Scientist: An aspartate on a strand of the target, a TusA family sulfurtransferase from Actinomycetota, meets a tyrosine, arginines and a leucine from our nanobody.

The target sequence is MCARSQRGDDAVPESQPAADQVLDCTGLQCPLPVIKTAQAIKTLSTGQVLELLATDPGVDPDMRAWTGRTGNDLVDIRKDGDVFHVLIRRVK

The starting nanobody is QVQLQESGGGLVQAGGSLKLSCTASGLISSIGYMGWFRQIARKKREFVASIRTGGGRTNYLDSVKGRFIISRDDAKNTLYLQMNSLKPEDTAVYYCAAKDDLFVSEDADYWKYWGQGTQVTVSS

Predicted starting complex, target first:
Amino acid sequence: MCARSQRGDDAVPESQPAADQVLDCTGLQCPLPVIKTAQAIKTLSTGQVLELLATDPGVDPDMRAWTGRTGNDLVDIRKDGDVFHVLIRRVK
Amino acid sequence: QVQLQESGGGLVQAGGSLKLSCTASGLISSIGYMGWFRQIARKKREFVASIRTGGGRTNYLDSVKGRFIISRDDAKNTLYLQMNSLKPEDTAVYYCAAKDDLFVSEDADYWKYWGQGTQVTVSS
């Protein structure tokens, strides 16, 4: 991500889809952000995007593994300061 | 199952300061956010500030950012709002509020528990 996270060339890039809901798991440690995400994603409709906020650095590998295991779409992970912003699209 | 009780409201001159308190009791272990809303007359309650109970992350209405400071004393289950540089436009009934879930929202309709409100009046 410290390498160019913005991939648009000359066009005004559509950076990332707007989240339909934001889940704030900042201050929670592994495995709570994954557990809370699994609960929260069920409240979204298929195709909607959840933005997870978290501060535990373990969230990065955990969310990559969780989305791979569950088949939900990991749209983006970026870090802003000490807060991870994880965008997940509910697939099924 | 959660009760919220505000205190600390009153009359203050413009430029002055006031500190609001809100004590939470009952089944408070499930609370994910606490915050302050304010209401002028028959208008909708306006979001003022919020704090994540588990991590301390704060959010503020743009017009109060830098003037108001939200904080929480976990041991006393008490929420505070330090209001500095008060303006007549800050005059309102201030409500303490709380919600169980961790979804971010400034919409009062998504907040579950409410205090009775405390009046803040800022004279010019």

How does the rest fit?

Colleague: Numbering each chain sequentially, that aspartate is Asp24. The nanobody's CDR1 and CDR2 gather around it and the neighbouring loop, while CDR3 follows the strand and touches a helix. All structures and binding effects here are computed, not measured. We compare each mutant with the reference, the best design so far.

Scientist: What do Tyr33→Val and Arg57→Pro do?

Colleague: Computed binding goes down sharply. In CDR1, Tyr33 hydrogen-bonds to target Asp24; in CDR2, Arg57 forms a salt bridge with it and touches Thr26 and Leu53. Neither replacement can supply those bonds, and no reliable pose emerges.

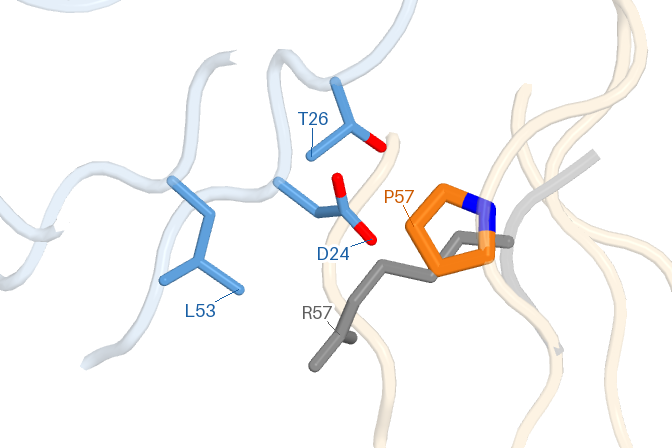
Arg57→Pro is overlaid on the earlier pose near Asp24, Thr26 and Leu53, with the old side chain gray, the new orange and target residues blue. The close-ups each come from a single predicted structure, whose polar contacts are dashed; the text goes by what most predictions agree on, which may be fewer bonds.

Scientist: And Gly55→Ile, Glu106→Thr and Tyr110→Lys?

Colleague: This mutant comes out ahead in the prediction and becomes the reference. CDR2's Gly55 only grazes target Thr26 and Gly27, whereas isoleucine rests against Thr26. That packing may help, but the CDR3 mutations could contribute too, despite making no lasting contact.

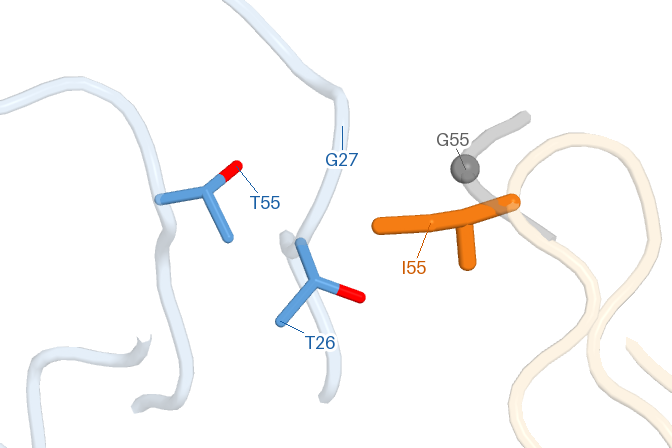
Gly55→Ile is shown with target Thr26, Gly27 and Thr55.

Scientist: What about Gly54→Ala next door?

Colleague: Computed binding goes down. Glycine has no steady contact, and alanine merely brushes target Thr26 and Gly27. Perhaps CDR2 needs glycine's backbone freedom here.

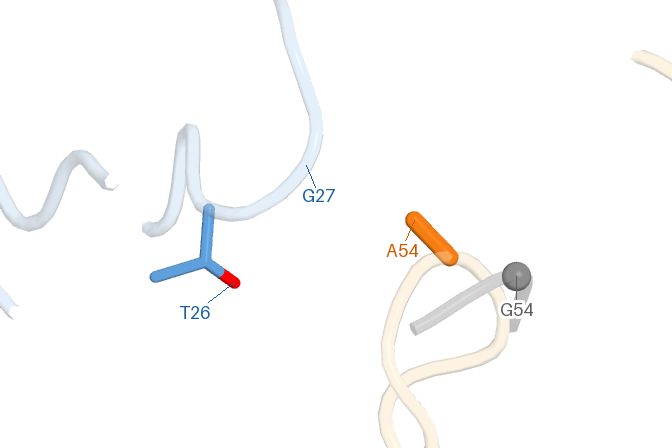
Gly54→Ala is shown beside target Thr26 and Gly27.

Scientist: How do Arg52→Tyr and Val104→Pro fare?

Colleague: They come out far behind in the prediction, without a dependable pose. CDR2's Arg52 forms a salt bridge with target Asp24 and hydrogen-bonds to the backbone there and at Thr26. CDR3's Val104 pairs backbones with target Val22. Tyrosine lacks the charge and proline the amide hydrogen, so either could be responsible.

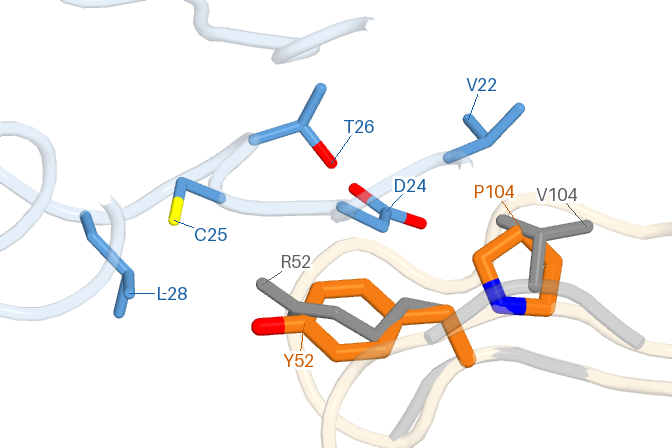
Arg52→Tyr and Val104→Pro are overlaid on the earlier pose near target Val22, Asp24 and Thr26.

Scientist: Tyr33→Pro with Arg52→Ile?

Colleague: Computed binding goes down steeply, and the placement is uncertain. Both original side chains engage target Asp24, and their nonpolar replacements offer its carboxylate no partner.

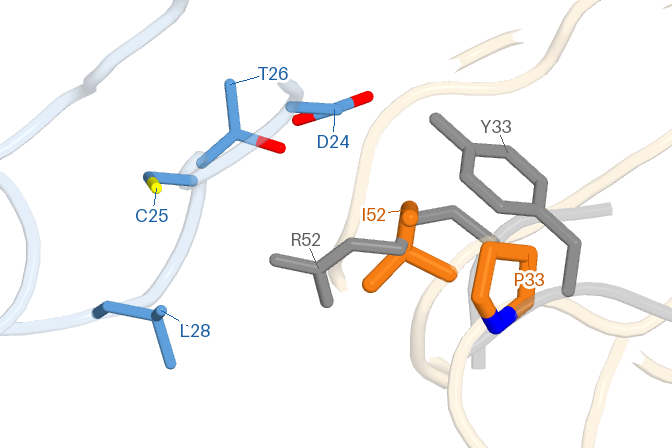
Tyr33→Pro and Arg52→Ile are shown near target Asp24 and Thr26.

Scientist: Suppose we take Tyr33→Asn and Ile55→His.

Colleague: The prediction is about level, so the reference stays. Asn33 loses touch with target Asp24, as does Leu102's packing. However, His55 hydrogen-bonds to Thr26 and also reaches target Gly27 and Thr55, while Arg57 picks up Leu53. Gains may offset losses.

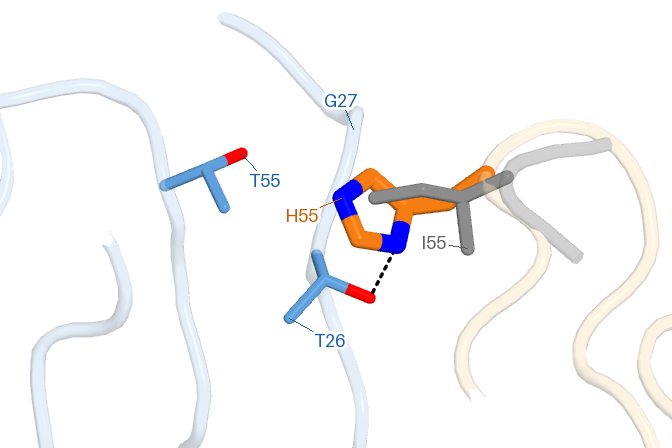
Ile55→His is shown with target Thr26, Gly27 and Thr55.

Scientist: Does Asp109→Ser matter?

Colleague: Computed binding is essentially unchanged, and we keep aspartate. Neither side chain at this CDR3 position steadily touches the target.

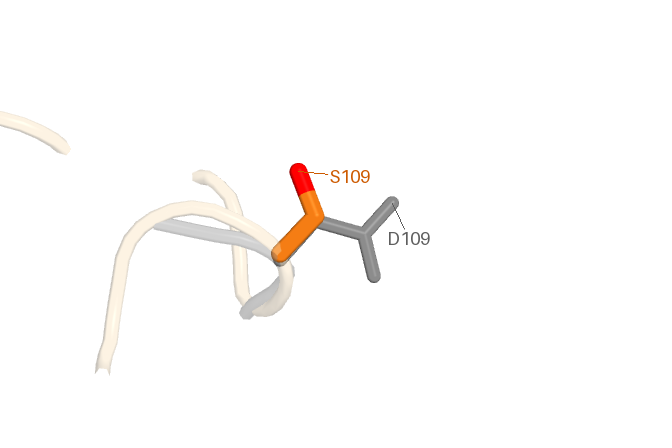
Asp109→Ser is shown with no target residue close enough to draw.

Scientist: What happens with Gly32→Asn and Thr53→Val?

Colleague: Computed binding goes up, making this the reference. Neither position, in CDR1 and CDR2 respectively, holds a target contact before or after. Arg52 gains a hydrogen bond to target Thr26, while Leu102 stops packing against Asp24. The effect may be indirect, through loop shape.

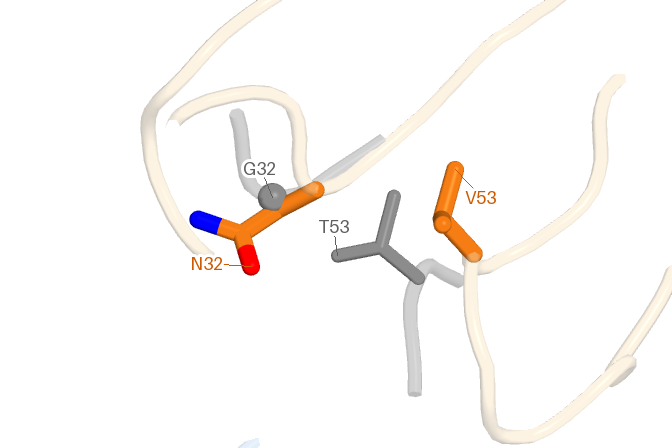
Gly32→Asn and Thr53→Val are shown with no target residue within drawing range.

Scientist: And Arg52→Gln with Val104→Ile?

Colleague: That mutant comes out far behind in the prediction. Ile104 preserves the pairing with target Val22 and adds contact with Asp24. Gln52 retains only a bond to Thr26's backbone, and Arg57 lets go of Thr26. Losing the Arg52 salt bridge is a plausible cause, though it isn't isolated.

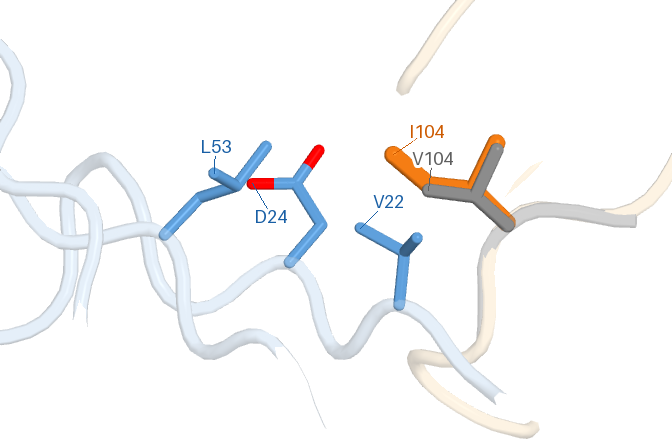
Val104→Ile is shown with target Val22, Asp24 and Leu53.

Scientist: What does Val104→Pro do alone?

Colleague: Computed binding goes down heavily, leaving no trustworthy pose. Valine both lies against target Val22 and hydrogen-bonds to its backbone. Proline cannot donate a backbone hydrogen bond and kinks strands, which probably breaks the pairing.

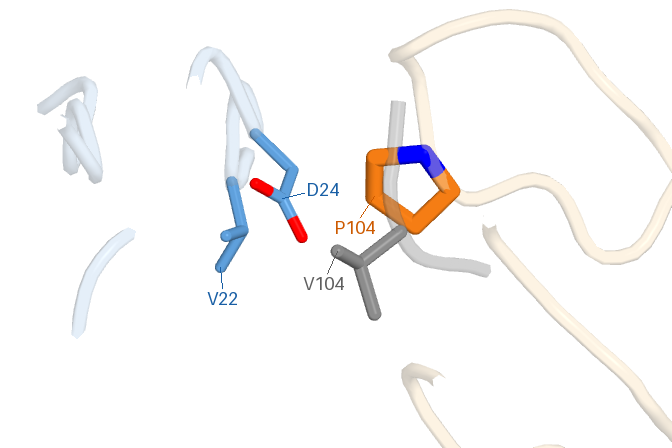
Val104→Pro is shown near target Val22 and Asp24.

Scientist: How about Tyr33→Arg, Arg57→Gln and Leu102→Glu?

Colleague: Together they come out well behind in the prediction, with no convincing placement. The mutations remove Tyr33's hydroxyl and Arg57's charge from beside target Asp24. CDR3's Leu102 pairs with Asp24's backbone and leans on Lys36, so glutamate there might be repelled by the aspartate.

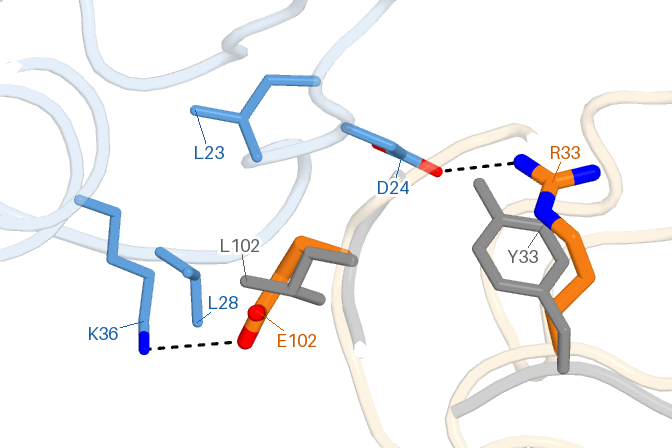
Leu102→Glu and Tyr33→Arg are shown with target Leu23, Asp24, Leu28 and Lys36.

Scientist: And Tyr33→Phe?

Colleague: Computed binding goes up, and this becomes the reference. The hydrogen bond to target Asp24 disappears, but the ring stays against it, and Leu102 gains packing with Leu23 and Asp24. Apparently the hydroxyl is dispensable, and removing it may let CDR3 settle closer.

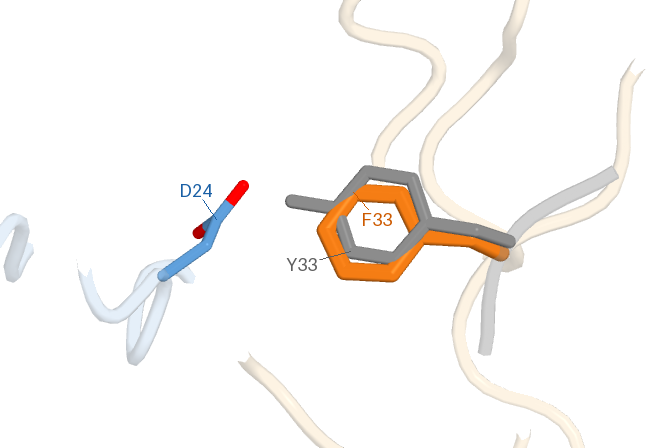
Tyr33→Phe is shown beside target Asp24.

Scientist: What of Leu102→Phe with Val104→Leu?

Colleague: In the prediction they come out far behind. Both backbone pairings survive. Phe102 still touches target Leu23 and Lys36 but trades Asp24 packing for Leu28, and Arg57 loses its hydrogen bond to Thr26. Extra bulk may shift the fit, though these contacts hardly explain so large a drop.

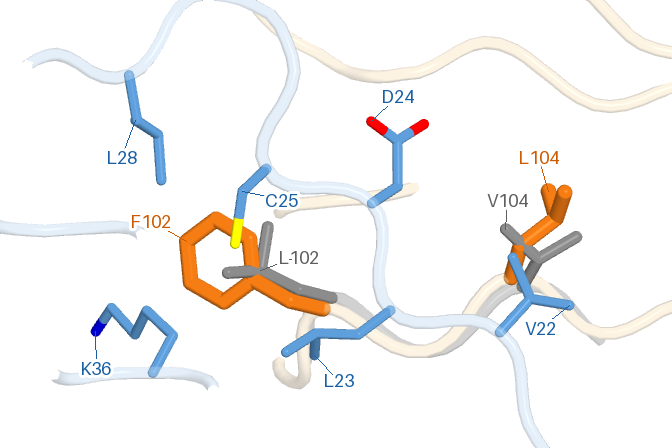
Leu102→Phe and Val104→Leu are shown with target Val22, Leu23, Asp24, Leu28 and Lys36.

Scientist: Is Ile55→Leu any different from the reference?

Colleague: Computed binding holds roughly steady, so isoleucine stays. Leucine extends the packing from target Thr26 to Gly27 and Thr55, while Arg57 loses its salt bridge to Asp24 and its hold on Thr26. Those Arg57 contacts therefore seem replaceable.

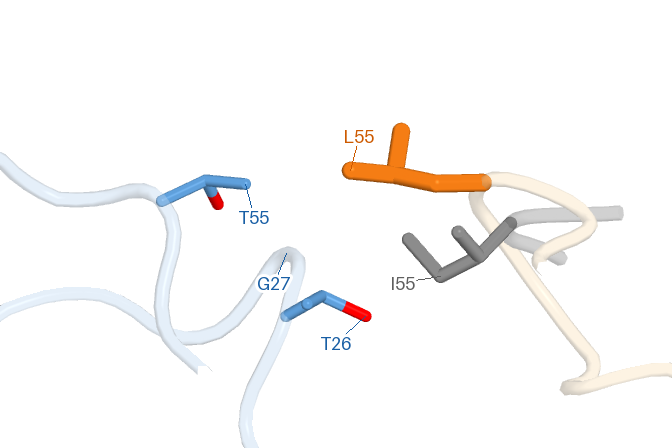
Ile55→Leu is shown with target Thr26, Gly27 and Thr55.

Scientist: Arg52→Gln with Phe103→Ile?

Colleague: Computed binding goes down a long way. Gln52 hydrogen-bonds to target Thr26 but cannot form the Asp24 salt bridge. In CDR3, Phe103 spans target Gln21, Leu23 and the helix residue Ala40, which isoleucine fails to reach. Arg57's bond to Thr26 and Leu102's packing on Asp24 also vanish. Either mutation could be costly.

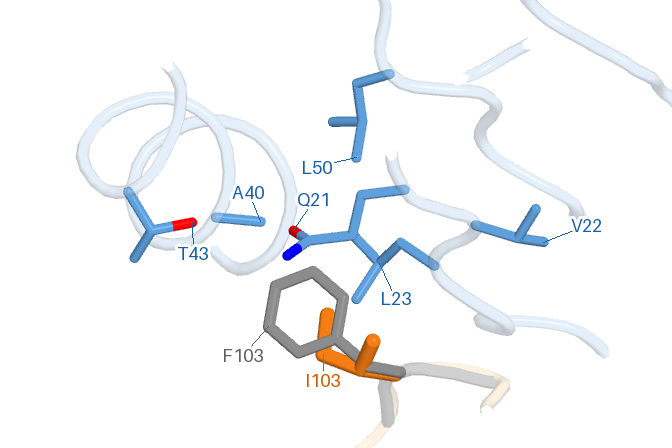
Phe103→Ile is shown with target Gln21, Leu23, Ala40 and Thr43.

Scientist: What about Leu102→Ile and Val104→His?

Colleague: This pair comes out far behind in the prediction and yields no credible pose. The originals lie along target Val22 to Asp24. Isoleucine branches closer to the backbone and histidine is larger and more polar, so either might disturb the strand pairing.

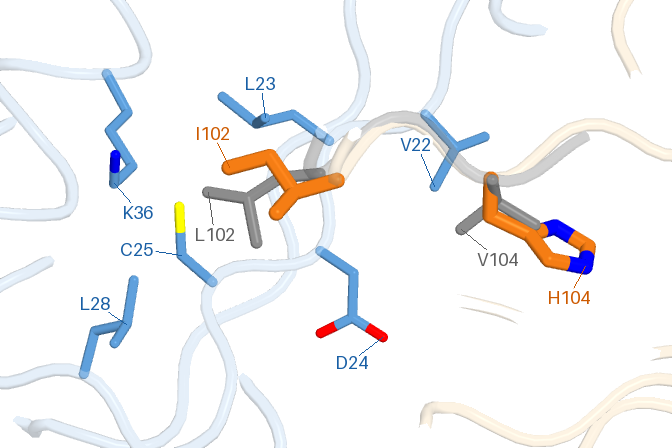
Leu102→Ile and Val104→His are shown with target Val22, Leu23, Asp24 and Lys36.

Scientist: And Arg57→Ile with Leu102→Gly?

Colleague: Computed binding goes down markedly, with the pose unresolved. Isoleucine cannot reproduce Arg57's polar bonds to target Asp24 and Thr26. Glycine has no side chain to cover Leu23 and Lys36, and may loosen CDR3.

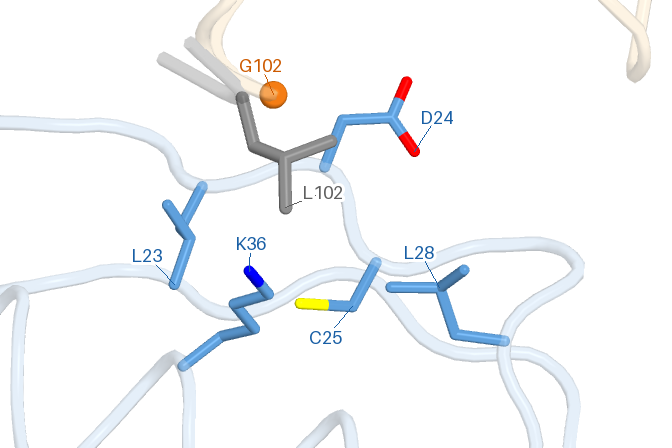
Leu102→Gly is overlaid on the earlier pose near target Leu23, Asp24 and Lys36.

Scientist: How do Phe33→Leu, Ile55→Leu and Phe103→Tyr do?

Colleague: They come out far behind in the prediction. Leu33 loses target Asp24, Leu55 adds Gly27, and Arg57 releases Asp24 and Thr26. Tyr103 keeps phenylalanine's contacts. Since Ile55→Leu alone is neutral, suspicion falls on the lost ring at 33, the added hydroxyl at 103, or the combination.

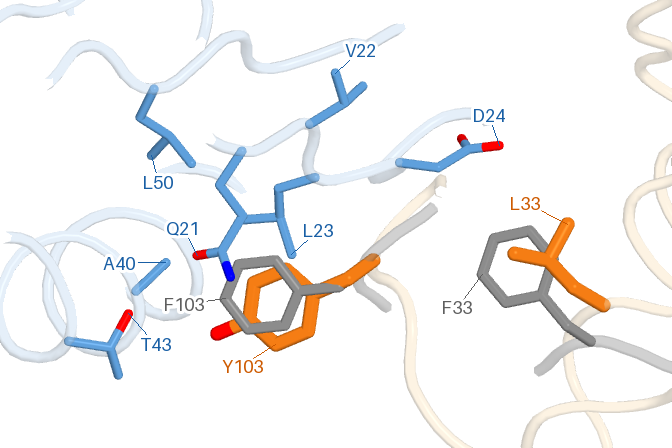
Phe103→Tyr and Phe33→Leu are shown with target Gln21, Leu23, Asp24 and Ala40.

Scientist: Which design is best overall?

Colleague: The one carrying Gly32→Asn, Tyr33→Phe, Thr53→Val, Gly55→Ile, Glu106→Thr and Tyr110→Lys. It comes out far ahead of the start in the prediction, with a confidently modelled interface.

Its sequence is QVQLQESGGGLVQAGGSLKLSCTASGLISSINFMGWFRQIARKKREFVASIRVGIGRTNYLDSVKGRFIISRDDAKNTLYLQMNSLKPEDTAVYYCAAKDDLFVSTDADKWKYWGQGTQVTVSS

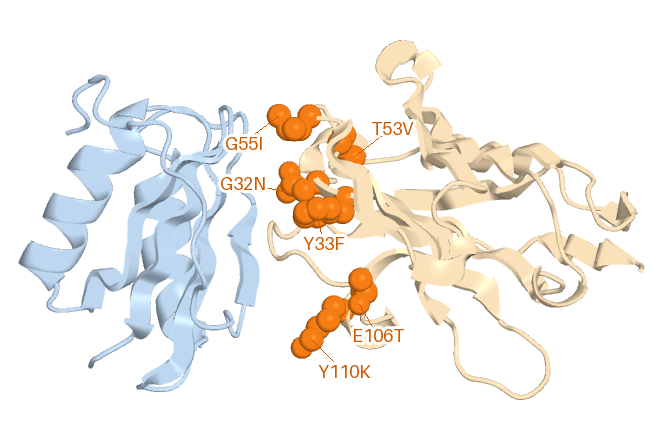
The final complex shows the target in pale blue, the binder in pale orange and the mutated side chains as orange spheres.

Scientist: So what does this target want?

Colleague: The predictions favor surrounding target Asp24, with nanobody Arg52 supplying positive charge and Phe33 a ring without the hydroxyl. Arg57 adds another salt bridge, though one that can be traded for other contacts. Beside target Thr26, they favor glycine at 54 and a side chain that packs at 55, where isoleucine and leucine do similarly.

In CDR3, they favor Leu102 and Val104 pairing backbones with the target strand, and Phe103 reaching across to Ala40. Avoid proline at 104 and alanine at 54. Every mutant replacing Arg52, Arg57, Leu102 or Phe103 also comes out far behind in the prediction, but always alongside other mutations, so the case for each is less certain.